# Reshaping a minibinder for a Bythopirellula DinB superfamily protein

The target was a DinB superfamily protein from Bythopirellula.

Target sequence: MSRDRIQTATERIEFARGYTKQFLTELSDEEWFWTPPGFVTHVAWQVAHLAASQYSLCLLRVRGHRDSDDAIIPQEFFENFRIGSTPLAGAANNPPLSEIQRIFDGVQAQVLSEIAEYTDAELDVPLDKPHPAFDTKLGAIEYSPQHELVHAGQIALLRRLMGKEFKR

Starting binder sequence: GDDDDDDELEELRKKFRKLMRKLMKKNEEMRQKRAKEGLSPEEKKKYLQILLNLREAIDKVEIEAEERERERKR

Computed backbone of the complex, before any changes:
């Protein structure tokens, strides 16, 4: 059975995550929650939002909610960081950074584990809910790394505004 | 009817594609400028604002698509 699209999506998901993570190195807790003057976003929200979005695109849209998901991404976390959410200022108003990082890593591990068990044909089926960018479950998975790269660019700008240059 | 709903979703798809192209073009412009001459702090803020605004506009299109589907099922 063909898995060429799933394998390509897997590689792109892994690439996008590696790209994102290069901008997360050597940030203090204060820097994770830092907002530039005139902005409300911060690195912590960006990363938490990526986790919520990856869960939505690659798990929820594909097979719906499972009770076991709550251990990977608590429902309150998902509601606070999903599409349309607003960053809350300050570490005290957010989950601990270690929780955000655990969920960020855990969602991707679950996504990669689950999508490896499908064929292209099993996922090249209509979505339950429409999306403007894709029509199929496989399309949602393929969109996920593009969404991540957009936010990775914003994280890179936040890092550079802190005075932390990344040479390449 | 259903035909009206399909037309509305297609309009949202056109809007999504247009906004995404604009976001990608602006991001590439920023990367090229940074590589060639670097970015001042004010330029970094300007690009961040532009990219955030475009991402937010795209999010609103995605949310609107989901809201119209929910209303249709009622």
């Amino acid at each position: 059975m063909s898995r060429d699209r799933i394998q390509t999506a897997t590689e792109r998901i892994e690439f996008a995550r590696g790209y994102t993570k290069q901008f997360l190195t050597e940030l203090s807790d204060e820097e994770w929650f830092w907002t530039p003057p005139g902005f409300v976003t911060h690195v912590a929200w960006q990363v938490a939002h990526l986790a919520a979005s990856q869960y939505s695109l690659c798990l929820l849209r594909v097979r719906g909610h499972r009770d076991s998901d709550d251990a990977i991404i608590p429902q309150e976390f998902f509601e606070n960081f999903r599409i349309g959410s607003t960053p809350l200022a300050g570490a005290a108003n957010n989950p601990p950074l270690s929780e955000i990082q655990r969920i960020f890593d855990g969602v991707q591990a679950q996504v990669l584990s689950e999508i490896a068990e499908y064929t292209d044909a099993e996922l090249d089926v209509p979505l339950d809910k429409p999306h403007p960018a894709f029509d199929t479950k496989l399309g949602a998975i393929e969109y996920s790394p593009q969404h991540e790269l957009v936010h990775a660019g914003q994280i890179a700008l936040l890092r550079r505004l802190m005075g932390k240059e990344f040479k390449r | 009817g259903d035909d009206d709903d399909d037309d509305e979703l297609e309009e949202l798809r056109k809007k999504f594609r247009k906004l995404m192209r604009k976001l990608m073009k602006k991001n590439e412009e920023m990367r090229q400028k940074r590589a060639k001459e670097g970015l001042s702090p004010e330029e970094k803020k300007k690009y961040l604002q532009i990219l955030l605004n475009l991402r937010e506009a795209i999010d609103k299109v995605e949310i609107e698509a989901e809201e119209r589907e929910r209303e249709r099922k009622r």

All structures and binding outcomes described here were computed, not measured.

## The Pro132 loop and the Arg160 patch

The first variant combined R13Q and D59I, and the prediction placed it far below the parent sequence, here the starting design. The binder's Arg13 had packed on target Pro132 and formed a salt bridge with Asp135, while its Asp59 had rested against target Ile83. The variant could not be placed on the target with confidence, so the new contacts were unknown and neither swap could be singled out.

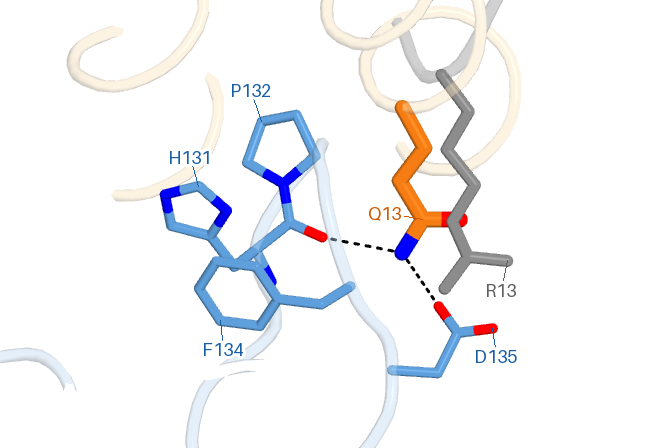
R13Q near target His131, Pro132, Phe134 and Asp135, with the old side chain in gray, the new one in orange and target residues in blue. Only one of the repeated predictions is pictured each time, with dashes for its possible hydrogen bonds; the text goes by what most predictions agree on, which may be fewer bonds.

With R34D and P41Y, predicted affinity rose. The binder's Arg34 had sat close to target Arg160, one positive charge against another. Asp34 turned that into a salt bridge and also packed on target Phe166. On the binder's second helix, Tyr41 lay against target Leu161, which Pro41 had only grazed. Charge pairing and added hydrophobic contact could both have helped, and the variant became the parent sequence.

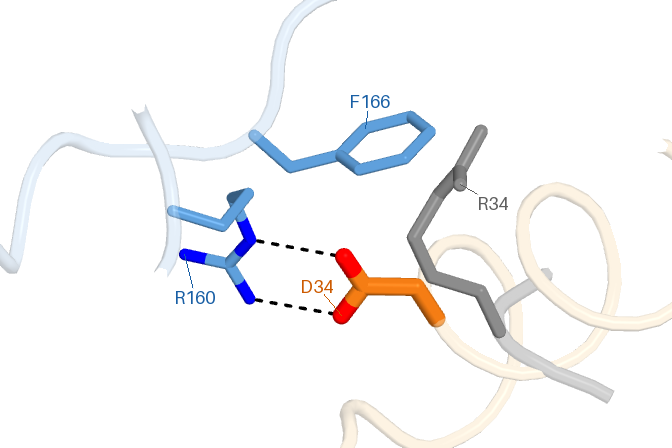
R34D beside target Arg160 and Phe166.

The model estimated that F16G with E69P left binding about unchanged. The binder's Phe16 had covered target His131, Pro132, Ala133 and Tyr143, and its Glu69 had touched target Pro130. Neither replacement kept a steady contact, and both glycine and proline tend to destabilize helices. The contacts did not explain why this cost so little, and the parent sequence was retained.

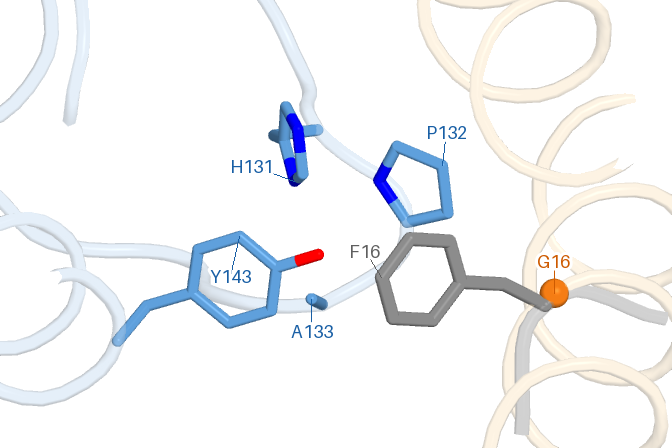
F16G opposite target His131, Pro132, Ala133 and Tyr143.

Together, F16H, K44L, A65V and E69D were predicted to be favorable for binding. The binder's His16 covered less than phenylalanine had, but kept target Pro132 and Tyr143 and added a hydrogen bond to the tyrosine. Leu44 packed on target Leu157, Arg160 and Leu161 as lysine had, giving up a hydrogen bond to the Arg160 backbone but removing a positive charge beside that arginine.

The binder's Val65 spread across target Pro130, His131 and Pro132, where alanine had reached only Pro132, and its Asp69 stayed on Pro130. Less repulsion and fuller packing plausibly contributed, though no swap was tested alone. All four were carried into the new parent sequence.

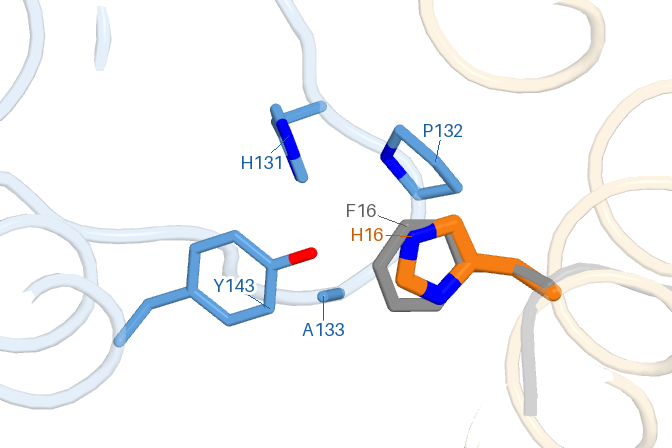
F16H with target His131, Pro132, Ala133 and Tyr143.

## Around Leu157 and Phe166

In the modelled complex, the variant with L23V, L44E, L48I and Q49V bound less favorably than the parent sequence and was dropped. The binder's Val23 and Val49 still touched target Val150 and Phe39, respectively. Its Ile48 added target Leu158 to leucine's partners, and Glu44 gained salt bridges to target Arg160 and Lys164.

Elsewhere, binder Arg31 lost its contacts with target Tyr19 and Phe23, yet the contacts offered no clear cause. Valine and isoleucine branch close to the backbone and suit helices less well than leucine or glutamine, so their combined burden may have mattered.

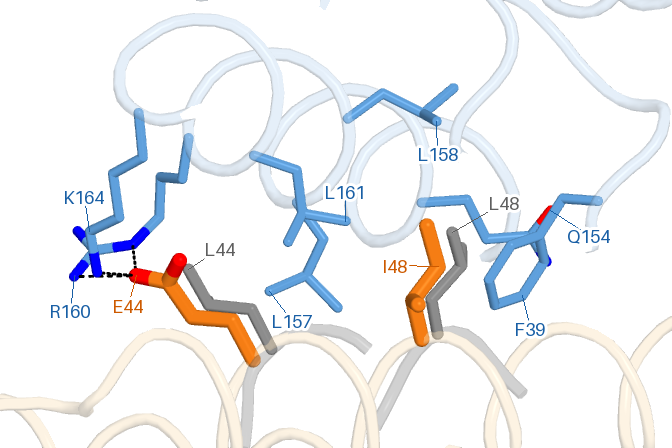
L48I and L44E among target Phe39, Leu157, Leu158, Arg160, Leu161 and Lys164.

A variant carrying R31M, D34E, Y41V and R55Q seemed, by prediction, to bind about as strongly as the parent sequence, which stayed in place. The binder's Met31 gave up hydrogen bonds to target Tyr19 and the Lys167 backbone, but packed on Phe23, Ala156 and Phe166. Glu34 preserved the bridge to target Arg160. Val41 hardly reached target Leu161, and Gln55 kept His151 while losing Trp45 and Val150. New packing nearby, including binder Leu48 and Leu51 on target Gln154, may have offset the losses.

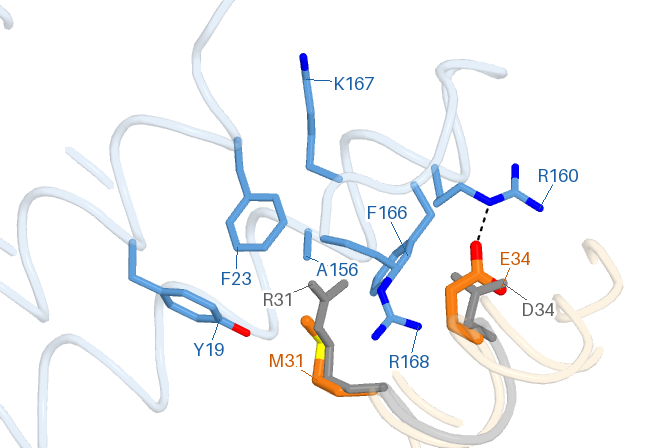
R31M and D34E near target Tyr19, Phe23, Ala156, Arg160, Phe166 and Lys167.

Modelling put N27I with M30Y level with the parent sequence, and neither was kept. The binder's Ile27 packed on target Val150, whereas asparagine had only brushed Gly153. Tyr30 retained methionine's contact with target Leu157, added Gly153 and hydrogen bonded to the backbone of both. Binder Tyr47 meanwhile came off Leu157, so the larger residue may have replaced one contact with another.

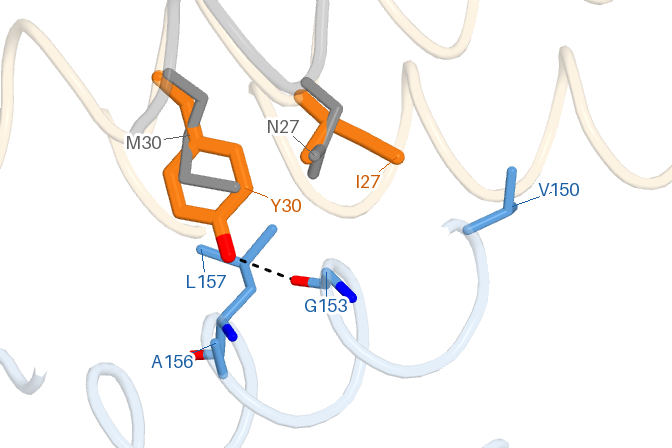
M30Y and N27I facing target Val150, Gly153, Ala156 and Leu157.

With R13K, R31Q, D34E and R55Q, affinity was expected to stay about the same, so the parent sequence stood. The binder's Lys13 reproduced arginine's contacts with target Pro132 and Asp135. Gln31 kept only the hydrogen bond to target Tyr19, and Gln55 only the packing on His151. This time Glu34 touched target Arg160 without a salt bridge and missed Phe166. Evidently that bridge was not essential in this combination.

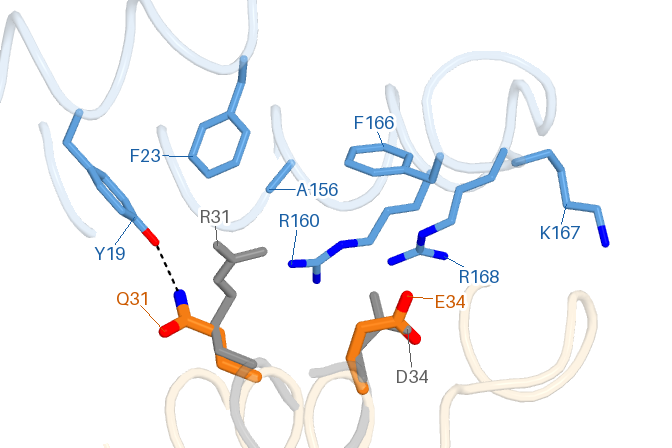
R31Q and D34E near target Tyr19, Phe23, Arg160, Phe166 and Lys167.

## Between Val150 and Tyr143

The model estimated no real change in binding from L23I and Y47F, and they were set aside. The binder's Ile23 took over leucine's place on target Val150, and its Phe47 packed on target Leu157 as tyrosine had. Both swaps preserved a hydrophobic surface against a hydrophobic partner, and the tyrosine hydroxyl appeared dispensable.

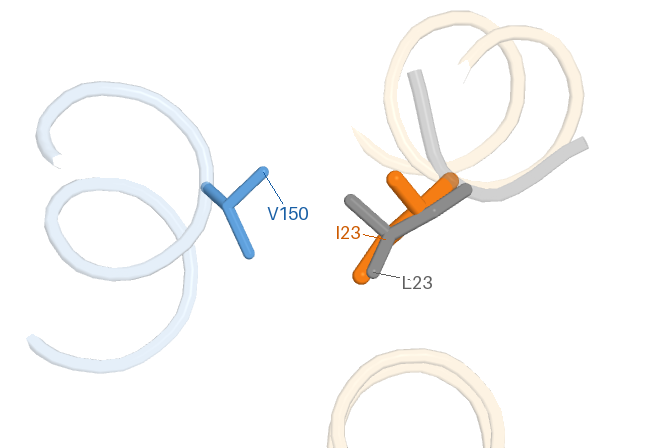
L23I against target Val150.

Q49N with R55Q was computed to be neutral for binding and was not adopted. The binder's shorter Asn49 still reached target Phe39. Its Gln55 again lost arginine's packing on target Trp45 and Val150 and kept His151, now adding a hydrogen bond to Gln154. A positive charge did not appear necessary there.

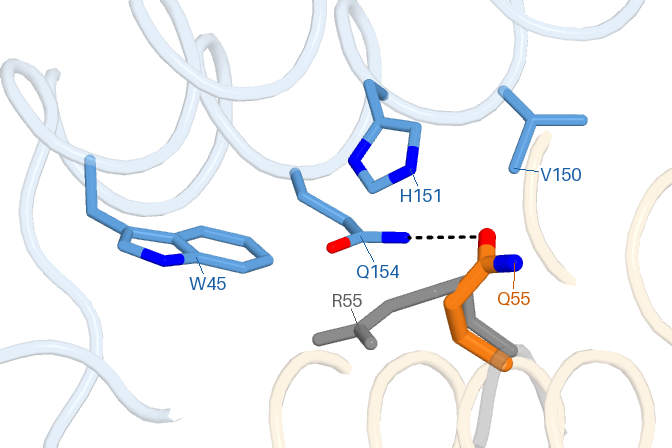
R55Q among target Trp45, Val150, His151 and Gln154.

In simulations, the variant with L39M, Q49H, L51A and E62D bound about as favorably as the parent sequence and did not replace it. The binder's Met39 lost the backbone hydrogen bond that Leu39 had made to target Arg160. His49 stayed on target Phe39, and Ala51, like leucine, only skimmed Gln154. The shorter Asp62 lost glutamate's hydrogen bond to target Tyr143, but kept the one to His131 and the packing on Ile83, His131 and Pro132, which may have been enough.

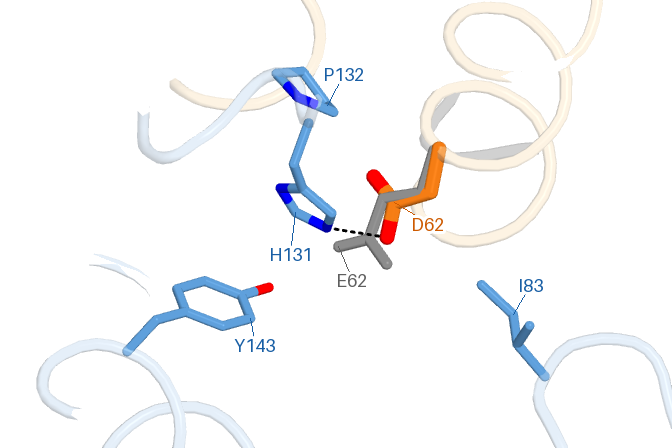
E62D with target Ile83, His131, Pro132 and Tyr143.

The H16Y and R55N variant appeared in the model to bind about as strongly as the parent sequence, which was retained. The binder's Tyr16 packed on target His131, Pro132 and Ala133 and, like histidine, hydrogen bonded to Tyr143. Its Asn55 traded arginine's packing for a hydrogen bond to target Gln154. Binder Glu62 lost its own bond to Tyr143 and Val65 came off His131, so the bigger ring may simply have redistributed contacts.

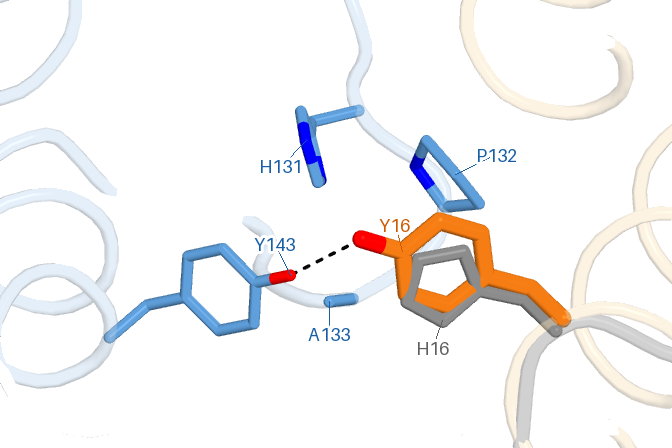
H16Y beside target His131, Pro132, Ala133 and Tyr143.

## The Leu161 edge and Asp135

Predictions placed M24Q, M30S, L44D and L52F together level with the parent sequence, and they were not carried forward. Binder position 24 remained marginal to target Gln146, Ser30 largely withdrew from Leu157, and Phe52 kept Thr41 but left Phe39. The binder's Asp44 retained leucine's partners and formed a salt bridge with target Arg160. An acid was therefore tolerated here, which argued against blaming charge alone for the earlier L44E variant's decline.

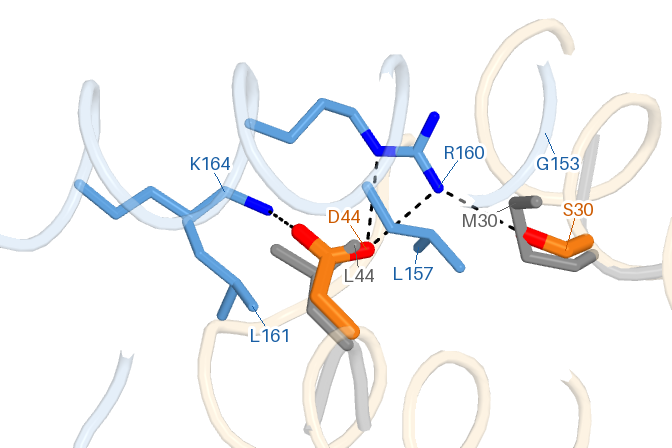
L44D and M30S near target Gly153, Leu157, Arg160, Leu161 and Lys164.

With R13E and Y41W, predicted affinity held steady, as did the parent sequence. The binder's Glu13 stayed on target Pro132 but put a negative charge beside Asp135, replacing the salt bridge. Its Trp41 kept tyrosine's packing on target Leu161, reached Pro37 and hydrogen bonded to the Leu161 backbone. Either a gain balanced a loss, or neither mattered much.

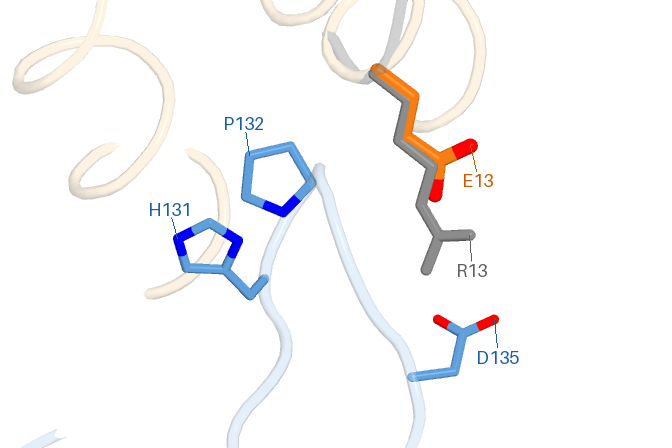
R13E next to target His131, Pro132 and Asp135.

The model estimated that R13W, L23A, E66L and K73R left binding much as it was, and none was kept. The binder's Trp13 packed on target Pro132 with no bridge to Asp135, and its Ala23 scarcely reached Val150. Leu66 gave up the salt bridge to target Lys129, while Arg73 added one to Asp128 and kept lysine's hydrogen bond to its backbone.

With lysine, glutamate and tryptophan all tolerated at binder position 13, D59I became the likelier cause of the first variant's steep predicted drop, although that variant had a different parent sequence.

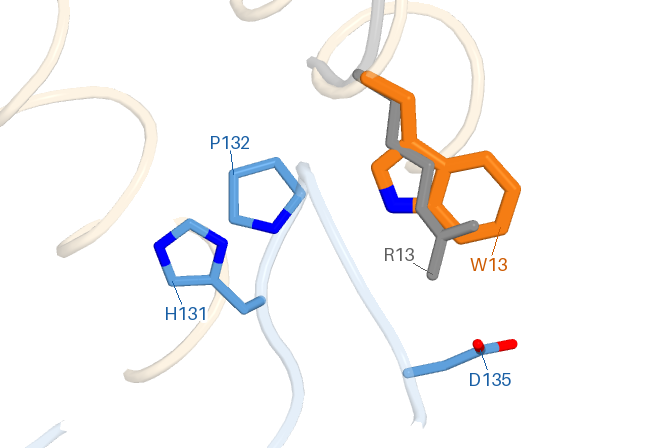
R13W by target His131, Pro132 and Asp135.

## Along Val150 and Gln154

L23V with L51M was predicted to be neutral for binding, leaving the parent sequence unchanged. The binder's Val23 kept leucine's contact with target Val150. Its Met51 remained peripheral, brushing target Gln154 and Leu157 as leucine had, along with Val150. L23V alone was thus unlikely to explain the decline when it had accompanied L44E, L48I and Q49V.

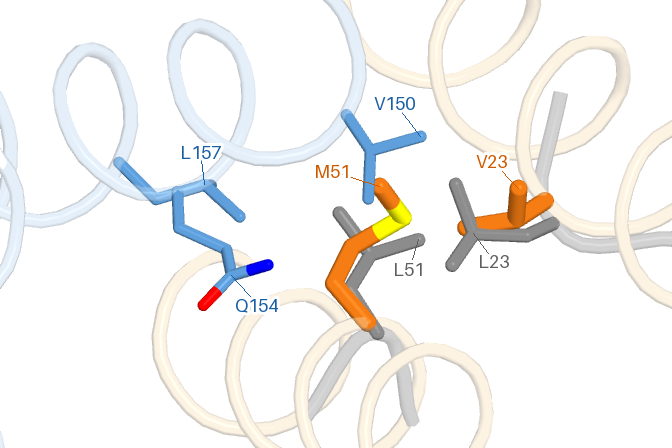
L51M and L23V near target Val150, Gln154 and Leu157.

## The whole interface

The best design carried F16H, R34D, P41Y, K44L, A65V and E69D. It was predicted to bind better than the starting design, with a confidently modelled interface.

Final binder sequence: GDDDDDDELEELRKKHRKLMRKLMKKNEEMRQKDAKEGLSYEELKKYLQILLNLREAIDKVEIEVEERDRERKR

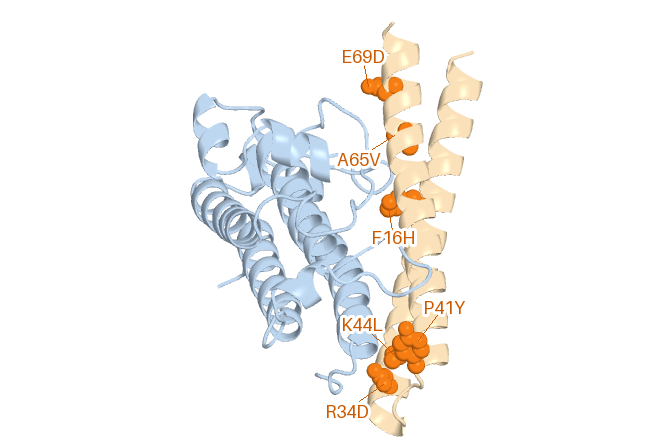
The final complex, with the target in pale blue, the binder in pale orange and side chains that differ from the start as orange spheres.

The predictions favored a binder that covered two regions of this target, though individual preferences remain inferences from combined swaps. Around target Arg160, they favored an acid at binder position 34 and leucine, or possibly aspartate, at 44. Binder Tyr41, Leu44, Leu48 and Leu52 supplied hydrophobic cover across target Leu161, Leu157 and Phe39, with some latitude in size at 41 and 52.

At the target's Pro130 to Pro132 loop and nearby Tyr143, the favored arrangement had valine at binder position 65, an acid at 62 to hydrogen bond with His131, and histidine or tyrosine at 16, although a ring there was not indispensable. Binder positions 13, 23, 31, 51 and 55 accepted varied side chains, and extra contacts alone did not reliably improve predicted binding.

The predictions argued against positive charges at binder positions 34 and 44, beside target Arg160. They also favored keeping the binder's Asp59 next to target Ile83, and avoiding the combination of L44E, L48I and Q49V.